Scientist: The target is a VOC domain-containing protein from Actinomycetes: MAGGRDPRTRLDALARRRQRMTVRGIDHVGVTVPDLDAATEFFARAFGAEVLYDTLPRAHGPKGGWATERRLGVPQGTAEVAVRMLRLPNGPGIELFEFSGPRQGGAALPCDLGWQHVALYVDDLDEALRMVMEAGGVWLSEPVPLPGPEAGERNRFAYCRTPWGGTVELLTYPDAQPYEKETDQRRWRP

The starting design is an antibody Fv: VH: EVQLVESGGGLVQPGGSLRLSCVASGFSLRYYPVNWVRQAPGKGLEWLSYINRDSSLIYYADSVKGRFTISRDNAKNSMYLQMNSLRAEDTAVYYCVRGGTDDSPGEGSIILGSWGQGTLVTVSS VL: DIVMTQSPLSLPVTPGEPASISCRSSQSLENNGIIYLDWYLQKPGQSPQLLIYLASNRDSGVPDRFSGSGSGTDFTLKISRVEAEDVGVYYCMQTVNGATFGQGTRLEIK

Structure prediction before any mutation:
Amino acid sequence: MAGGRDPRTRLDALARRRQRMTVRGIDHVGVTVPDLDAATEFFARAFGAEVLYDTLPRAHGPKGGWATERRLGVPQGTAEVAVRMLRLPNGPGIELFEFSGPRQGGAALPCDLGWQHVALYVDDLDEALRMVMEAGGVWLSEPVPLPGPEAGERNRFAYCRTPWGGTVELLTYPDAQPYEKETDQRRWRP
Amino acid sequence: EVQLVESGGGLVQPGGSLRLSCVASGFSLRYYPVNWVRQAPGKGLEWLSYINRDSSLIYYADSVKGRFTISRDNAKNSMYLQMNSLRAEDTAVYYCVRGGTDDSPGEGSIILGSWGQGTLVTVSS
Amino acid sequence: DIVMTQSPLSLPVTPGEPASISCRSSQSLENNGIIYLDWYLQKPGQSPQLLIYLASNRDSGVPDRFSGSGSGTDFTLKISRVEAEDVGVYYCMQTVNGATFGQGTRLEIK
């Protein structure tokens, strides 16, 4: 199977076989935040994110009611306050949600069941961590070597937290990774 | 083959209580939202209550809120309506109703796809 | 509260003729591109049964002579050729905010 179709030229060829595949990749990740405008500022300052569009502008007023509650599976009395799509310099989007309502838990710990983190590829890990801290985030440790199949002299990562407690991994791997000797498959790269 | 059978109806005095039961057969109730609907003699339909499949969302019509409690026991393939502080205007045939359709279980929708035969509740002194 | 108003309340028809039942809501029944309006039929002596869900979708087993249409606050159920087994009371119901039935339309054969 040809798993390495070039994304940029794929459109011309894809119209043919195996084009009935259901999943083509991650389109975006959704993140619930306590304050959509503050979170936008954090992603912009820390990671160079830009607003692509608002799905629900705050000025339109909250979107709630029983149909919304049933559609989203949120507690009774919960409403969407604002919804915004961010873009990073490359890769999938980040969709921000702000809710109001009588019941909302704090950020999940990495050991809780669910989506644990997103990872962002950076060229300069020390600088990226500094930008996270200056934007109001928290780093958990100094950069450490990537392990095992990802290892390389300059291959490093670090975990950090957003101001509201979300976990983000920052990583860089300019060196060849050992897993590449074990398979023809390659990680998607920004 | 899909069946819903209500029980527990009867005659009760104003201010009294009754517990209605509904037993499902021919399908697993755990995958479906469930509802109660009533019809007073000679009158139209009135939706009363909704519960989703894991009981995380529960709604009541204003006419019964605070007096009626919907619940479900997925292990017994059953649902219930606890009716307290009954009034004469609660006299009706009570239907349990599986939400959704065969093609679309409708977790987020109140589509009243499969109805029981009903059980009569009479509130009279 | 959303008020659901049906018309007519009584509908005598001749077999083979078309019939049309109107349902109007006091507020829009649309949320996120979905129209939360259903139609039910209660035949004499029977429990109600689903006919049309989400404005225009026929439930499994419902004959194609039944069709639903409408948007916003105005909805219509049409029967292209009424048959004897179509006798009963027709209800519309909104579920966008709470759940509310219309008063019902009694369809009778002349």
């Amino acid at each position: 199977m040809a798993g390495g179709r070039d994304p940029r030229t794929r459109l011309d060829a894809l119209a043919r076989r195996r084009q009935r595949m259901t999943v083509r990749g991650i389109d975006h990740v959704g993140v619930t935040v306590p304050d959509l405008d503050a979170a936008t500022e954090f992603f912009a300052r820390a990671f160079g994110a830009e607003v692509l569009y608002d799905t629900l502008p705050r000025a339109h007023g909250p979107k709630g009611g029983w149909a919304t509650e049933r559609r989203l599976g949120v507690p009774q009395g919960t409403a969407e306050v604002a919804v915004r799509m961010l873009r990073l310099p490359n890769g999938p989007g980040i969709e921000l949600f702000e809710f109001s309502g009588p019941r909302q838990g704090g950020a999940a710990l990495p050991c809780d069941l669910g989506w644990q983190h997103v990872a962002l590829y950076v060229d300069d890990l020390d600088e990226a961590l500094r930008m996270v801290m200056e934007a109001g985030g928290v780093w958990l440790s100094e950069p450490v070597p990537l392990p095992g199949p990802e290892a390389g002299e300059r291959n490093r990562f670090a975990y950090c937290r957003t101001p509201w407690g979300g976990t983000v991994e920052l990583l860089t791997y300019p060196d060849a990774q050992p897993y590449e000797k074990e398979t023809d498959q390659r990680r998607w790269r920004p | 083959e899909v069946q819903l059978v209500e029980s527990g109806g009867g005659l009760v005095q104003p201010g009294g209580s009754l517990r209605l039961s509904c037993v499902a057969s021919g399908f697993s109730l755990r995958y479906y939202p469930v509802n109660w609907v009533r019809q007073a003699p000679g009158k139209g339909l009135e939706w009363l209550s909704y519960i989703n499949r894991d009981s995380s969302l529960i709604y009541y019509a204003d006419s019964v809120k605070g007096r009626f409690t919907i619940s479900r026991d997925n292990a017994k393939n059953s649902m219930y309506l606890q009716m307290n502080s009954l009034r004469a205007e609660d006299t009706a045939v009570y239907y349990c109703v599986r939400g959704g359709t065969d093609d679309s279980p409708g977790e987020g929708s109140i589509i009243l796809g499969s109805w029981g035969q009903g059980t009569l509740v009479t509130v009279s002194s | 509260d959303i008020v659901m108003t049906q018309s007519p309340l009584s509908l005598p028809v001749t077999p083979g003729e078309p019939a049309s039942i109107s349902c109007r809501s006091s507020q829009s029944l649309e949320n996120n591109g979905i129209i939360y309006l259903d139609w039910y039929l209660q035949k004499p002596g029977q429990s109600p049964q689903l006919l049309i869900y989400l404005a225009s979708n026929r439930d499994s087993g419902v004959p194609d002579r039944f069709s639903g249409s409408g948007s916003g606050t105005d909805f219509t159920l049409k029967i292209s050729r009424v048959e004897a087994e179509d006798v009963g009371v027709y209800y519309c119901m909104q579920t966008v905010n709470g759940a509310t039935f219309g008063q019902g339309t009694r369809l009778e054969i002349k």

With residues numbered sequentially along each chain, how does it sit?

Colleague: It gathers around a short target helix running from Trp66 to Arg71. Heavy Trp47 and Tyr59 lie against target Trp66, while heavy Tyr50, Leu57, Tyr59 and Ile110 surround target Arg70. The light chain's CDR-L1 meets target Lys63, Ala67, Thr68 and Arg71, and its CDR-L3 hydrogen-bonds to the helix through backbone atoms. All the structures and effects we discuss are computed predictions of the interface, not measurements.

Scientist: Light Asn97, in CDR-L3, only grazes target Trp66. Would light Asn97→Phe leave binding unaffected?

Colleague: No, binding is predicted to drop. The variant has no reliable pose, so its contacts can't explain why. The starting design remains the baseline.

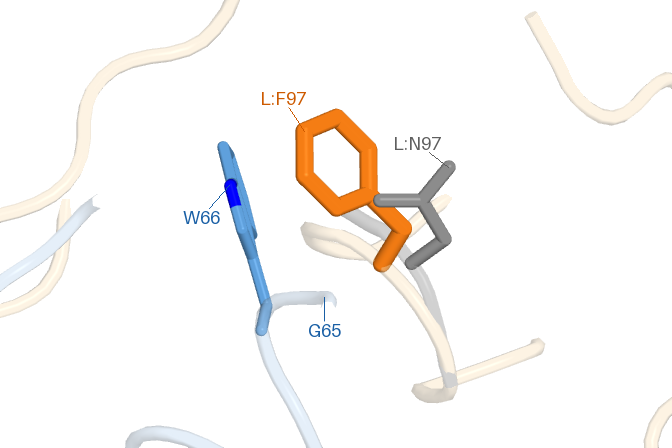
Light Asn97→Phe laid onto the earlier design's pose near target Gly65 and Trp66, with the old side chain gray, the new one orange and target residues blue. These views use one predicted model apiece and draw its polar contacts as dashes; some don't hold up in repeat predictions, and the text doesn't count them.

Scientist: Heavy Tyr59, in CDR-H2, lies against target Trp66, Arg70 and Gln76, and hydrogen-bonds to Glu69 and the Trp66 backbone. Is heavy Tyr59→Phe favourable or unfavourable?

Colleague: Unfavourable in the prediction, so tyrosine stays. The pose is again uncertain. Phenylalanine keeps the ring but lacks the hydroxyl, which suggests that the polar tip helps seat this residue.

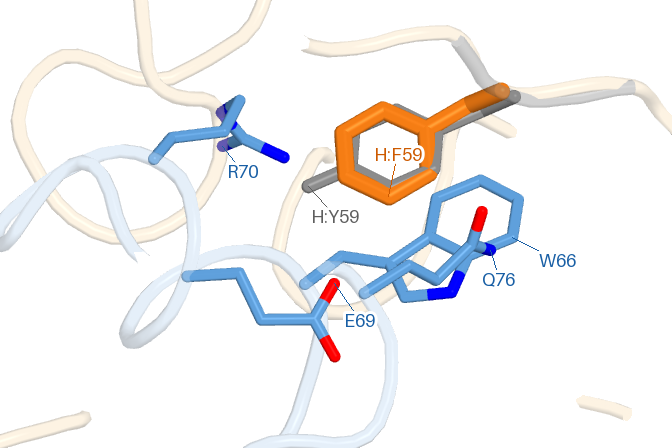
Heavy Tyr59→Phe laid onto the earlier design's pose, with target Trp66, Glu69, Arg70 and Gln76.

Scientist: Light Gly98, in CDR-L3, just brushes target Trp66. Is light Gly98→Leu better, worse or the same?

Colleague: It is predicted to be worse, and the baseline stands. No dependable pose emerges. The loop in its present form may not accommodate a side chain there, but that is a guess.

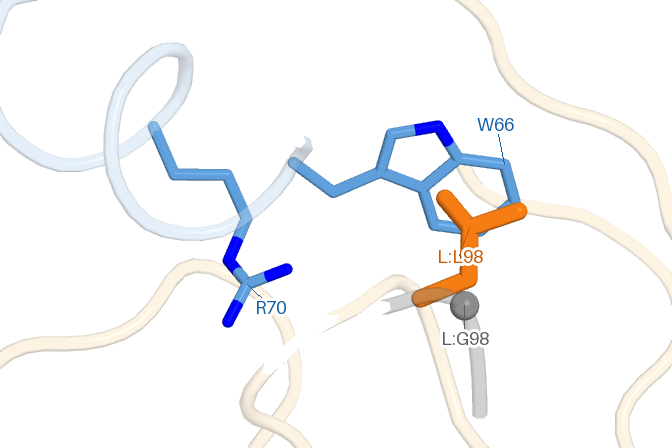
Light Gly98→Leu laid onto the earlier design's pose, with target Trp66 and Arg70.

Scientist: Heavy Ile58, in CDR-H2, hardly reaches target Gln76. Light Asn32, in CDR-L1, hydrogen-bonds to target Lys63 and rests against Arg71. How does heavy Ile58→Pro + light Asn32→Glu rank?

Colleague: Above the baseline in predicted binding, so both changes are carried forward. Light Glu32 forms a salt bridge with target Lys63 and still rests against Arg71, a natural setting for a negative charge. Heavy Pro58 remains marginal, but heavy Leu57 gains contact with target Gly73 and Val74, and heavy Tyr59 trades its hydrogen bond to Glu69 for packing. Charge pairing, a reshaped CDR-H2 or both could be responsible.

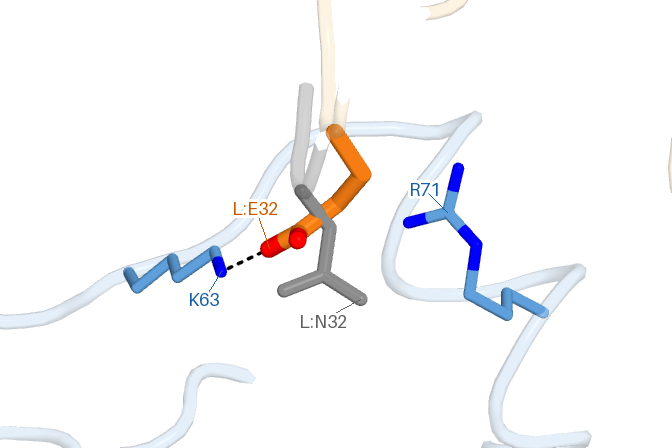
Light Asn32→Glu, with target Lys63 and Arg71.

Scientist: Light Val96, in CDR-L3, now makes backbone-to-backbone hydrogen bonds with target Trp66 and Ala67. How does light Val96→Ser affect the thermodynamic favourability of binding?

Colleague: It is predicted to be about the same, and valine stays. Serine makes the same bonds, which probably explains the tolerance, since they use only the main chain.

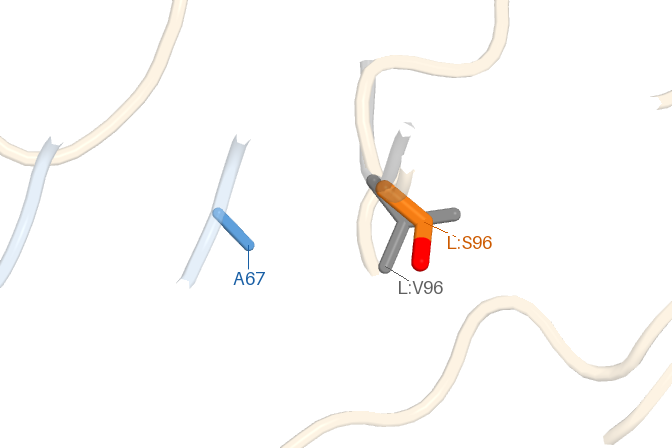
Light Val96→Ser, with target Ala67.

Scientist: In this baseline, light Asn97 sits against target Gly65 and hydrogen-bonds to the Trp66 backbone. Would light Asn97→Ile leave binding unaffected?

Colleague: No, predicted binding falls sharply, so the change is dropped. There is no trustworthy pose to inspect. Isoleucine branches close to the backbone and is wholly nonpolar, which may suit this spot beside the target's main chain poorly.

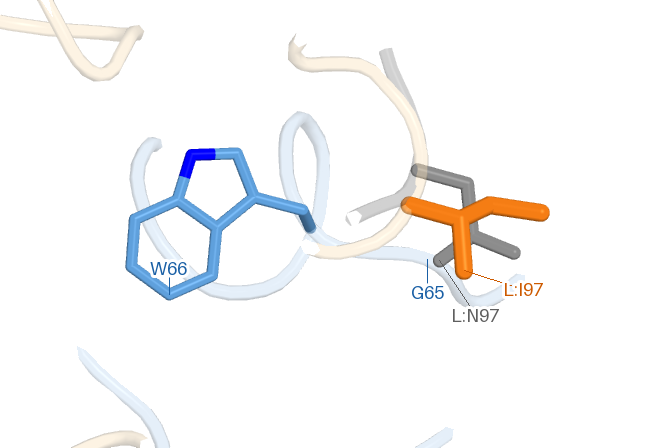
Light Asn97→Ile, with target Gly65 and Trp66.

Scientist: Heavy Tyr59 currently contacts target Trp66, Glu69, Arg70 and Gln76, and hydrogen-bonds to the Val74 backbone. Is heavy Tyr59→Ala favourable or unfavourable?

Colleague: The prediction is unfavourable, and tyrosine is retained. Alanine reaches only target Trp66. It seems too short to span the helix and the following loop as tyrosine does.

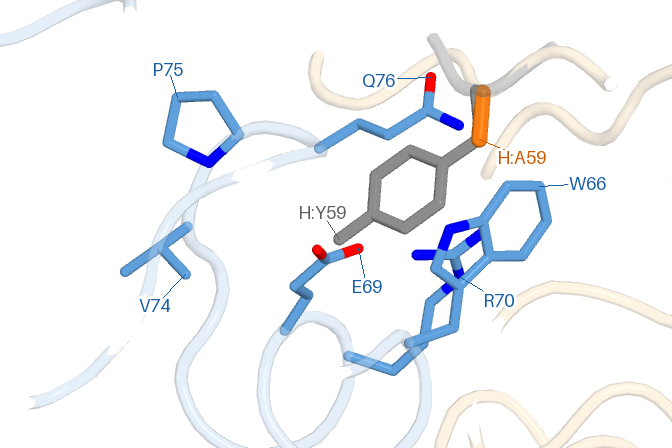
Heavy Tyr59→Ala, with target Trp66, Glu69, Arg70, Val74, Pro75 and Gln76.

Scientist: Take light Asn97 again, with its contact to target Gly65 and its bond to the Trp66 backbone. Is light Asn97→Tyr better, worse or the same?

Colleague: Better, as modelled, and it becomes the baseline. Tyrosine lies against target Gly65 but gives up the hydrogen bond. Elsewhere, heavy Ile111 gains target Trp66 and Arg70, and light Thr95 gains Trp66. Heavy Tyr50 and Tyr59 lose Arg70, and heavy Ile110 loses Trp66.

A flat ring can fit well over glycine, and the repacking may help. But phenylalanine fares worse in the starting design, so a ring alone is not the explanation. The hydroxyl or the intervening changes could make the difference.

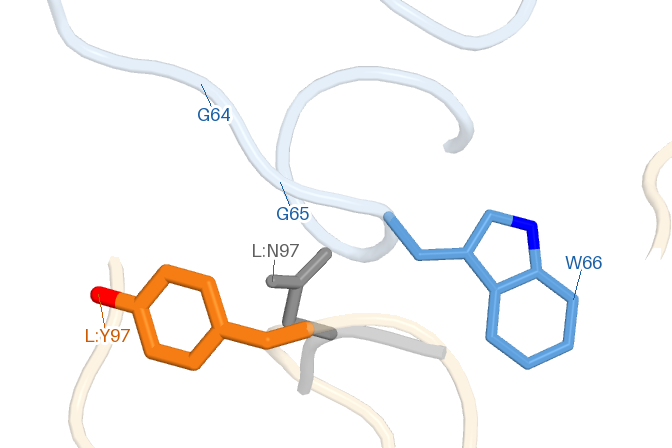
Light Asn97→Tyr, with target Gly64, Gly65 and Trp66.

Scientist: Next to that tyrosine, light Gly98 still only skims target Trp66. How does light Gly98→Leu rank against this baseline?

Colleague: Above it in the prediction, so leucine is kept. It settles against target Trp66, and heavy Tyr50 regains Arg70. Light Thr95 loses a hydrogen bond to Arg70, and light Ala99 loses contact with Trp66. Covering the tryptophan with a hydrophobic side chain plausibly outweighs those losses. The same change is unfavourable in the starting design, so its value apparently depends on the changes made since.

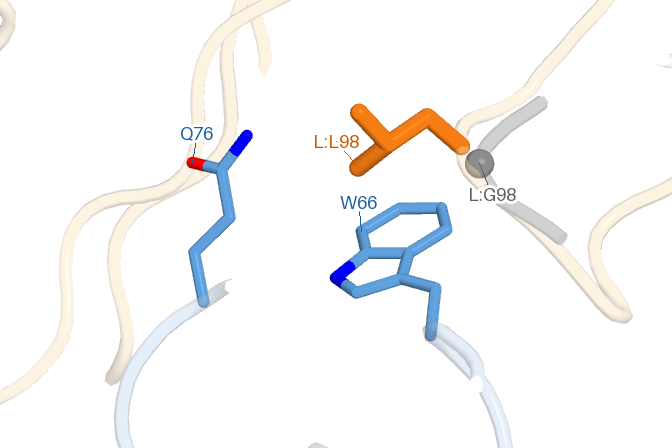
Light Gly98→Leu, with target Trp66 and Gln76.

Scientist: Heavy Ser104, in CDR-H3, has no consistent contact with the target. How does heavy Ser104→Tyr affect the favourability of binding?

Colleague: It is expected to be essentially unaffected, and serine stays. Tyrosine finds no lasting contact either, presumably because this part of the loop lies away from the target.

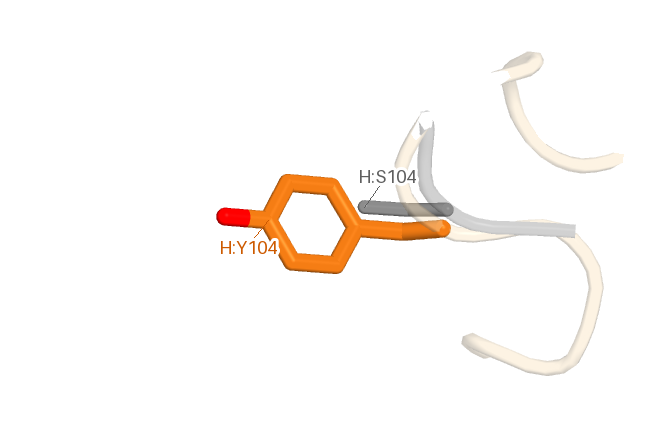
Close-up of heavy Ser104→Tyr, with no target residue near enough to be drawn.

Scientist: Heavy Tyr59 contacts target Trp66, Glu69 and Gln76 and bonds to the Val74 backbone. Heavy Ile111, in CDR-H3, touches target Trp66 and Arg70. Would heavy Tyr59→Ala + heavy Ile111→Leu leave binding unaffected?

Colleague: No, a large drop is predicted, and neither change is kept. Both new residues touch only target Trp66. Heavy Tyr60 loses its backbone hydrogen bond to Gln76, and light Thr95 loses Trp66. Light Glu32 packs against target Lys63 but also nears the like-charged Glu80. Removing the tyrosine probably accounts for some of the drop, since it is costly alone on an earlier baseline. The leucine's share is unknown.

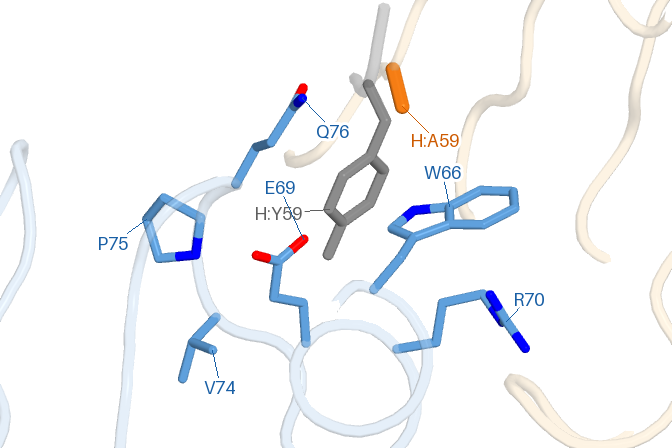
Heavy Tyr59→Ala, with target Trp66, Glu69, Arg70, Val74, Pro75 and Gln76.

Scientist: Heavy Tyr50, in CDR-H2, leans on target Trp66 and Arg70. Is heavy Tyr50→Ser favourable or unfavourable?

Colleague: Neither; it looks neutral in the prediction, and the baseline is unchanged. Serine keeps target Trp66 and loses Arg70. That contact appears dispensable, perhaps because heavy Ile111 also covers the arginine.

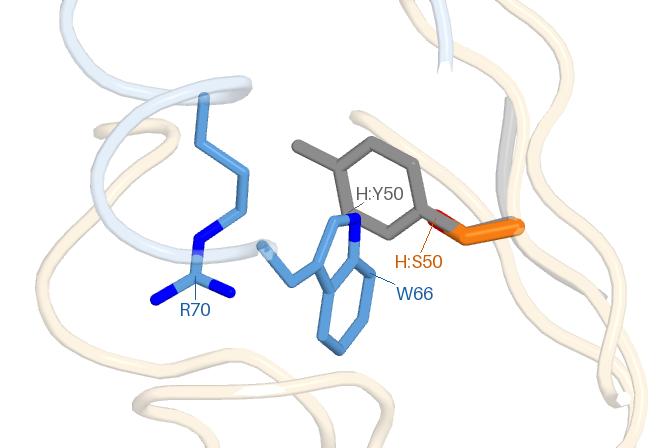
Heavy Tyr50→Ser, with target Trp66 and Arg70.

Scientist: Heavy Leu57, in CDR-H2, lies along target Gly73, Val74 and Pro75. Light Glu32 pairs with target Lys63 and touches Arg71. Is heavy Leu57→Ile + light Glu32→Trp better, worse or the same?

Colleague: Worse by prediction, so both are set aside. Heavy Ile57 keeps only target Gly73. Light Trp32 spreads over target Thr55, Leu56, Lys63, Arg71 and Glu80 and hydrogen-bonds to Glu80, but the salt bridge is gone.

Hydrogen bonds shift too. Heavy Tyr59 swaps the target's Val74 backbone for Glu69, and light Asn31 gains the Gly64 backbone, while heavy Tyr60 loses Gln76 and light Tyr36 loses Arg71. The tryptophan's wider footprint seemingly cannot offset the lost charge pair and loop contacts, though neither change can be blamed alone.

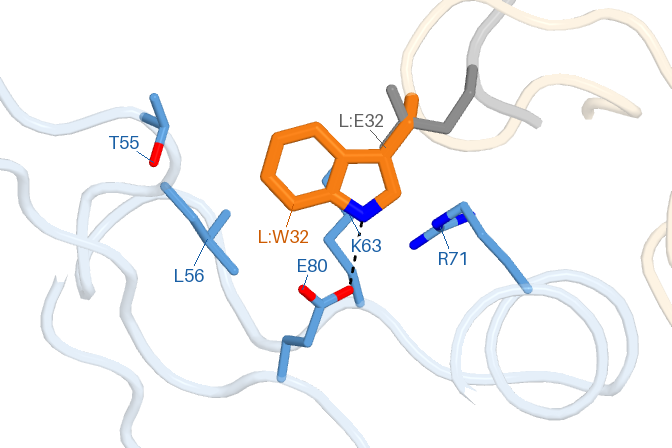
Light Glu32→Trp, with target Thr55, Leu56, Lys63, Arg71 and Glu80.

Scientist: Light Tyr36, in CDR-L1, rests on target Ala67 and hydrogen-bonds to Arg71. How does light Tyr36→Arg rank?

Colleague: Far below the baseline in predicted binding, so tyrosine stays. Arginine still touches target Ala67 but brings a positive charge close to Arg70. The bond to Arg71 disappears, as do light Asn31's bonds to Thr68 and Arg71, although light Glu32 gains a salt bridge with Arg71. Repulsion and a disrupted polar network are the likely causes.

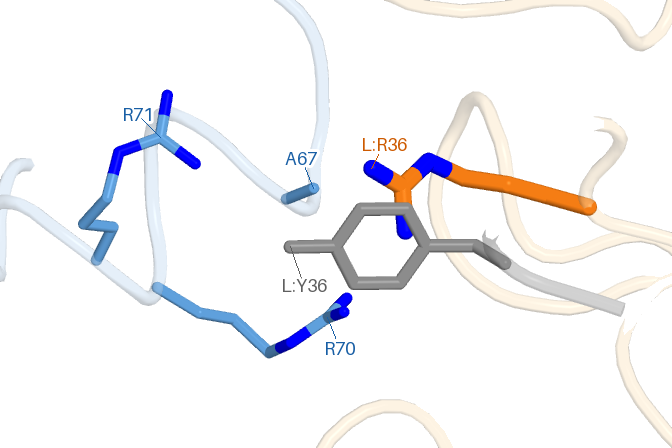
Light Tyr36→Arg, with target Ala67, Arg70 and Arg71.

Scientist: Heavy Tyr59 spans target Trp66, Glu69 and Gln76 and bonds to the Val74 backbone, while light Val96 bonds to the backbone of target Trp66 and Ala67. How does heavy Tyr59→Pro + light Val96→Asn affect the favourability of binding?

Colleague: It is predicted to go down steeply, and the baseline holds. The pose is too uncertain to assign contacts. Proline lacks tyrosine's reach and hydroxyl and may distort the backbone, making it a reasonable suspect, but asparagine could contribute too.

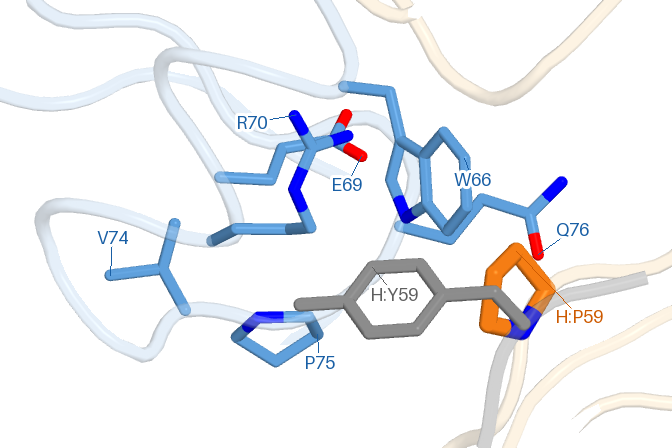
Heavy Tyr59→Pro laid onto the earlier design's pose, with target Trp66, Glu69, Arg70, Val74, Pro75 and Gln76.

Scientist: Which design comes out best overall?

Colleague: The one carrying heavy Ile58→Pro + light Asn32→Glu + light Asn97→Tyr + light Gly98→Leu. It is predicted to bind far better than the start, with moderate confidence in the interface. Its sequence is: VH: EVQLVESGGGLVQPGGSLRLSCVASGFSLRYYPVNWVRQAPGKGLEWLSYINRDSSLPYYADSVKGRFTISRDNAKNSMYLQMNSLRAEDTAVYYCVRGGTDDSPGEGSIILGSWGQGTLVTVSS VL: DIVMTQSPLSLPVTPGEPASISCRSSQSLENEGIIYLDWYLQKPGQSPQLLIYLASNRDSGVPDRFSGSGSGTDFTLKISRVEAEDVGVYYCMQTVYLATFGQGTRLEIK

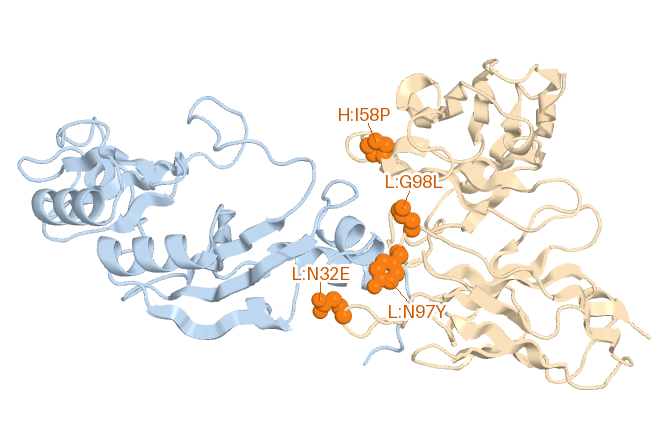
The whole final complex, with the target pale blue, the binder pale orange and side chains that differ from the start as orange spheres.

Scientist: So what does this target want from a binder?

Colleague: The predictions favor hydrophobic cover for target Trp66, supplied by heavy Trp47, Tyr59 and Ile111 and light Leu98. Heavy 59 prefers tyrosine, apparently for both its reach and its hydroxyl, and heavy Leu57 lines the adjoining target loop. Light Tyr97 suits target Gly65, though it and light Leu98 are favored only alongside the earlier changes.

Around target Lys63 and Arg71, they favor acidic or neutral polar partners: light Glu32, Asn31 and Tyr36. Light 96 contributes through its backbone and tolerates serine, as does heavy 50, while tyrosine at heavy 104 adds nothing. They argue against replacing heavy Tyr59, putting isoleucine at light 97, or placing a positive charge at light 36 beside the target's arginines.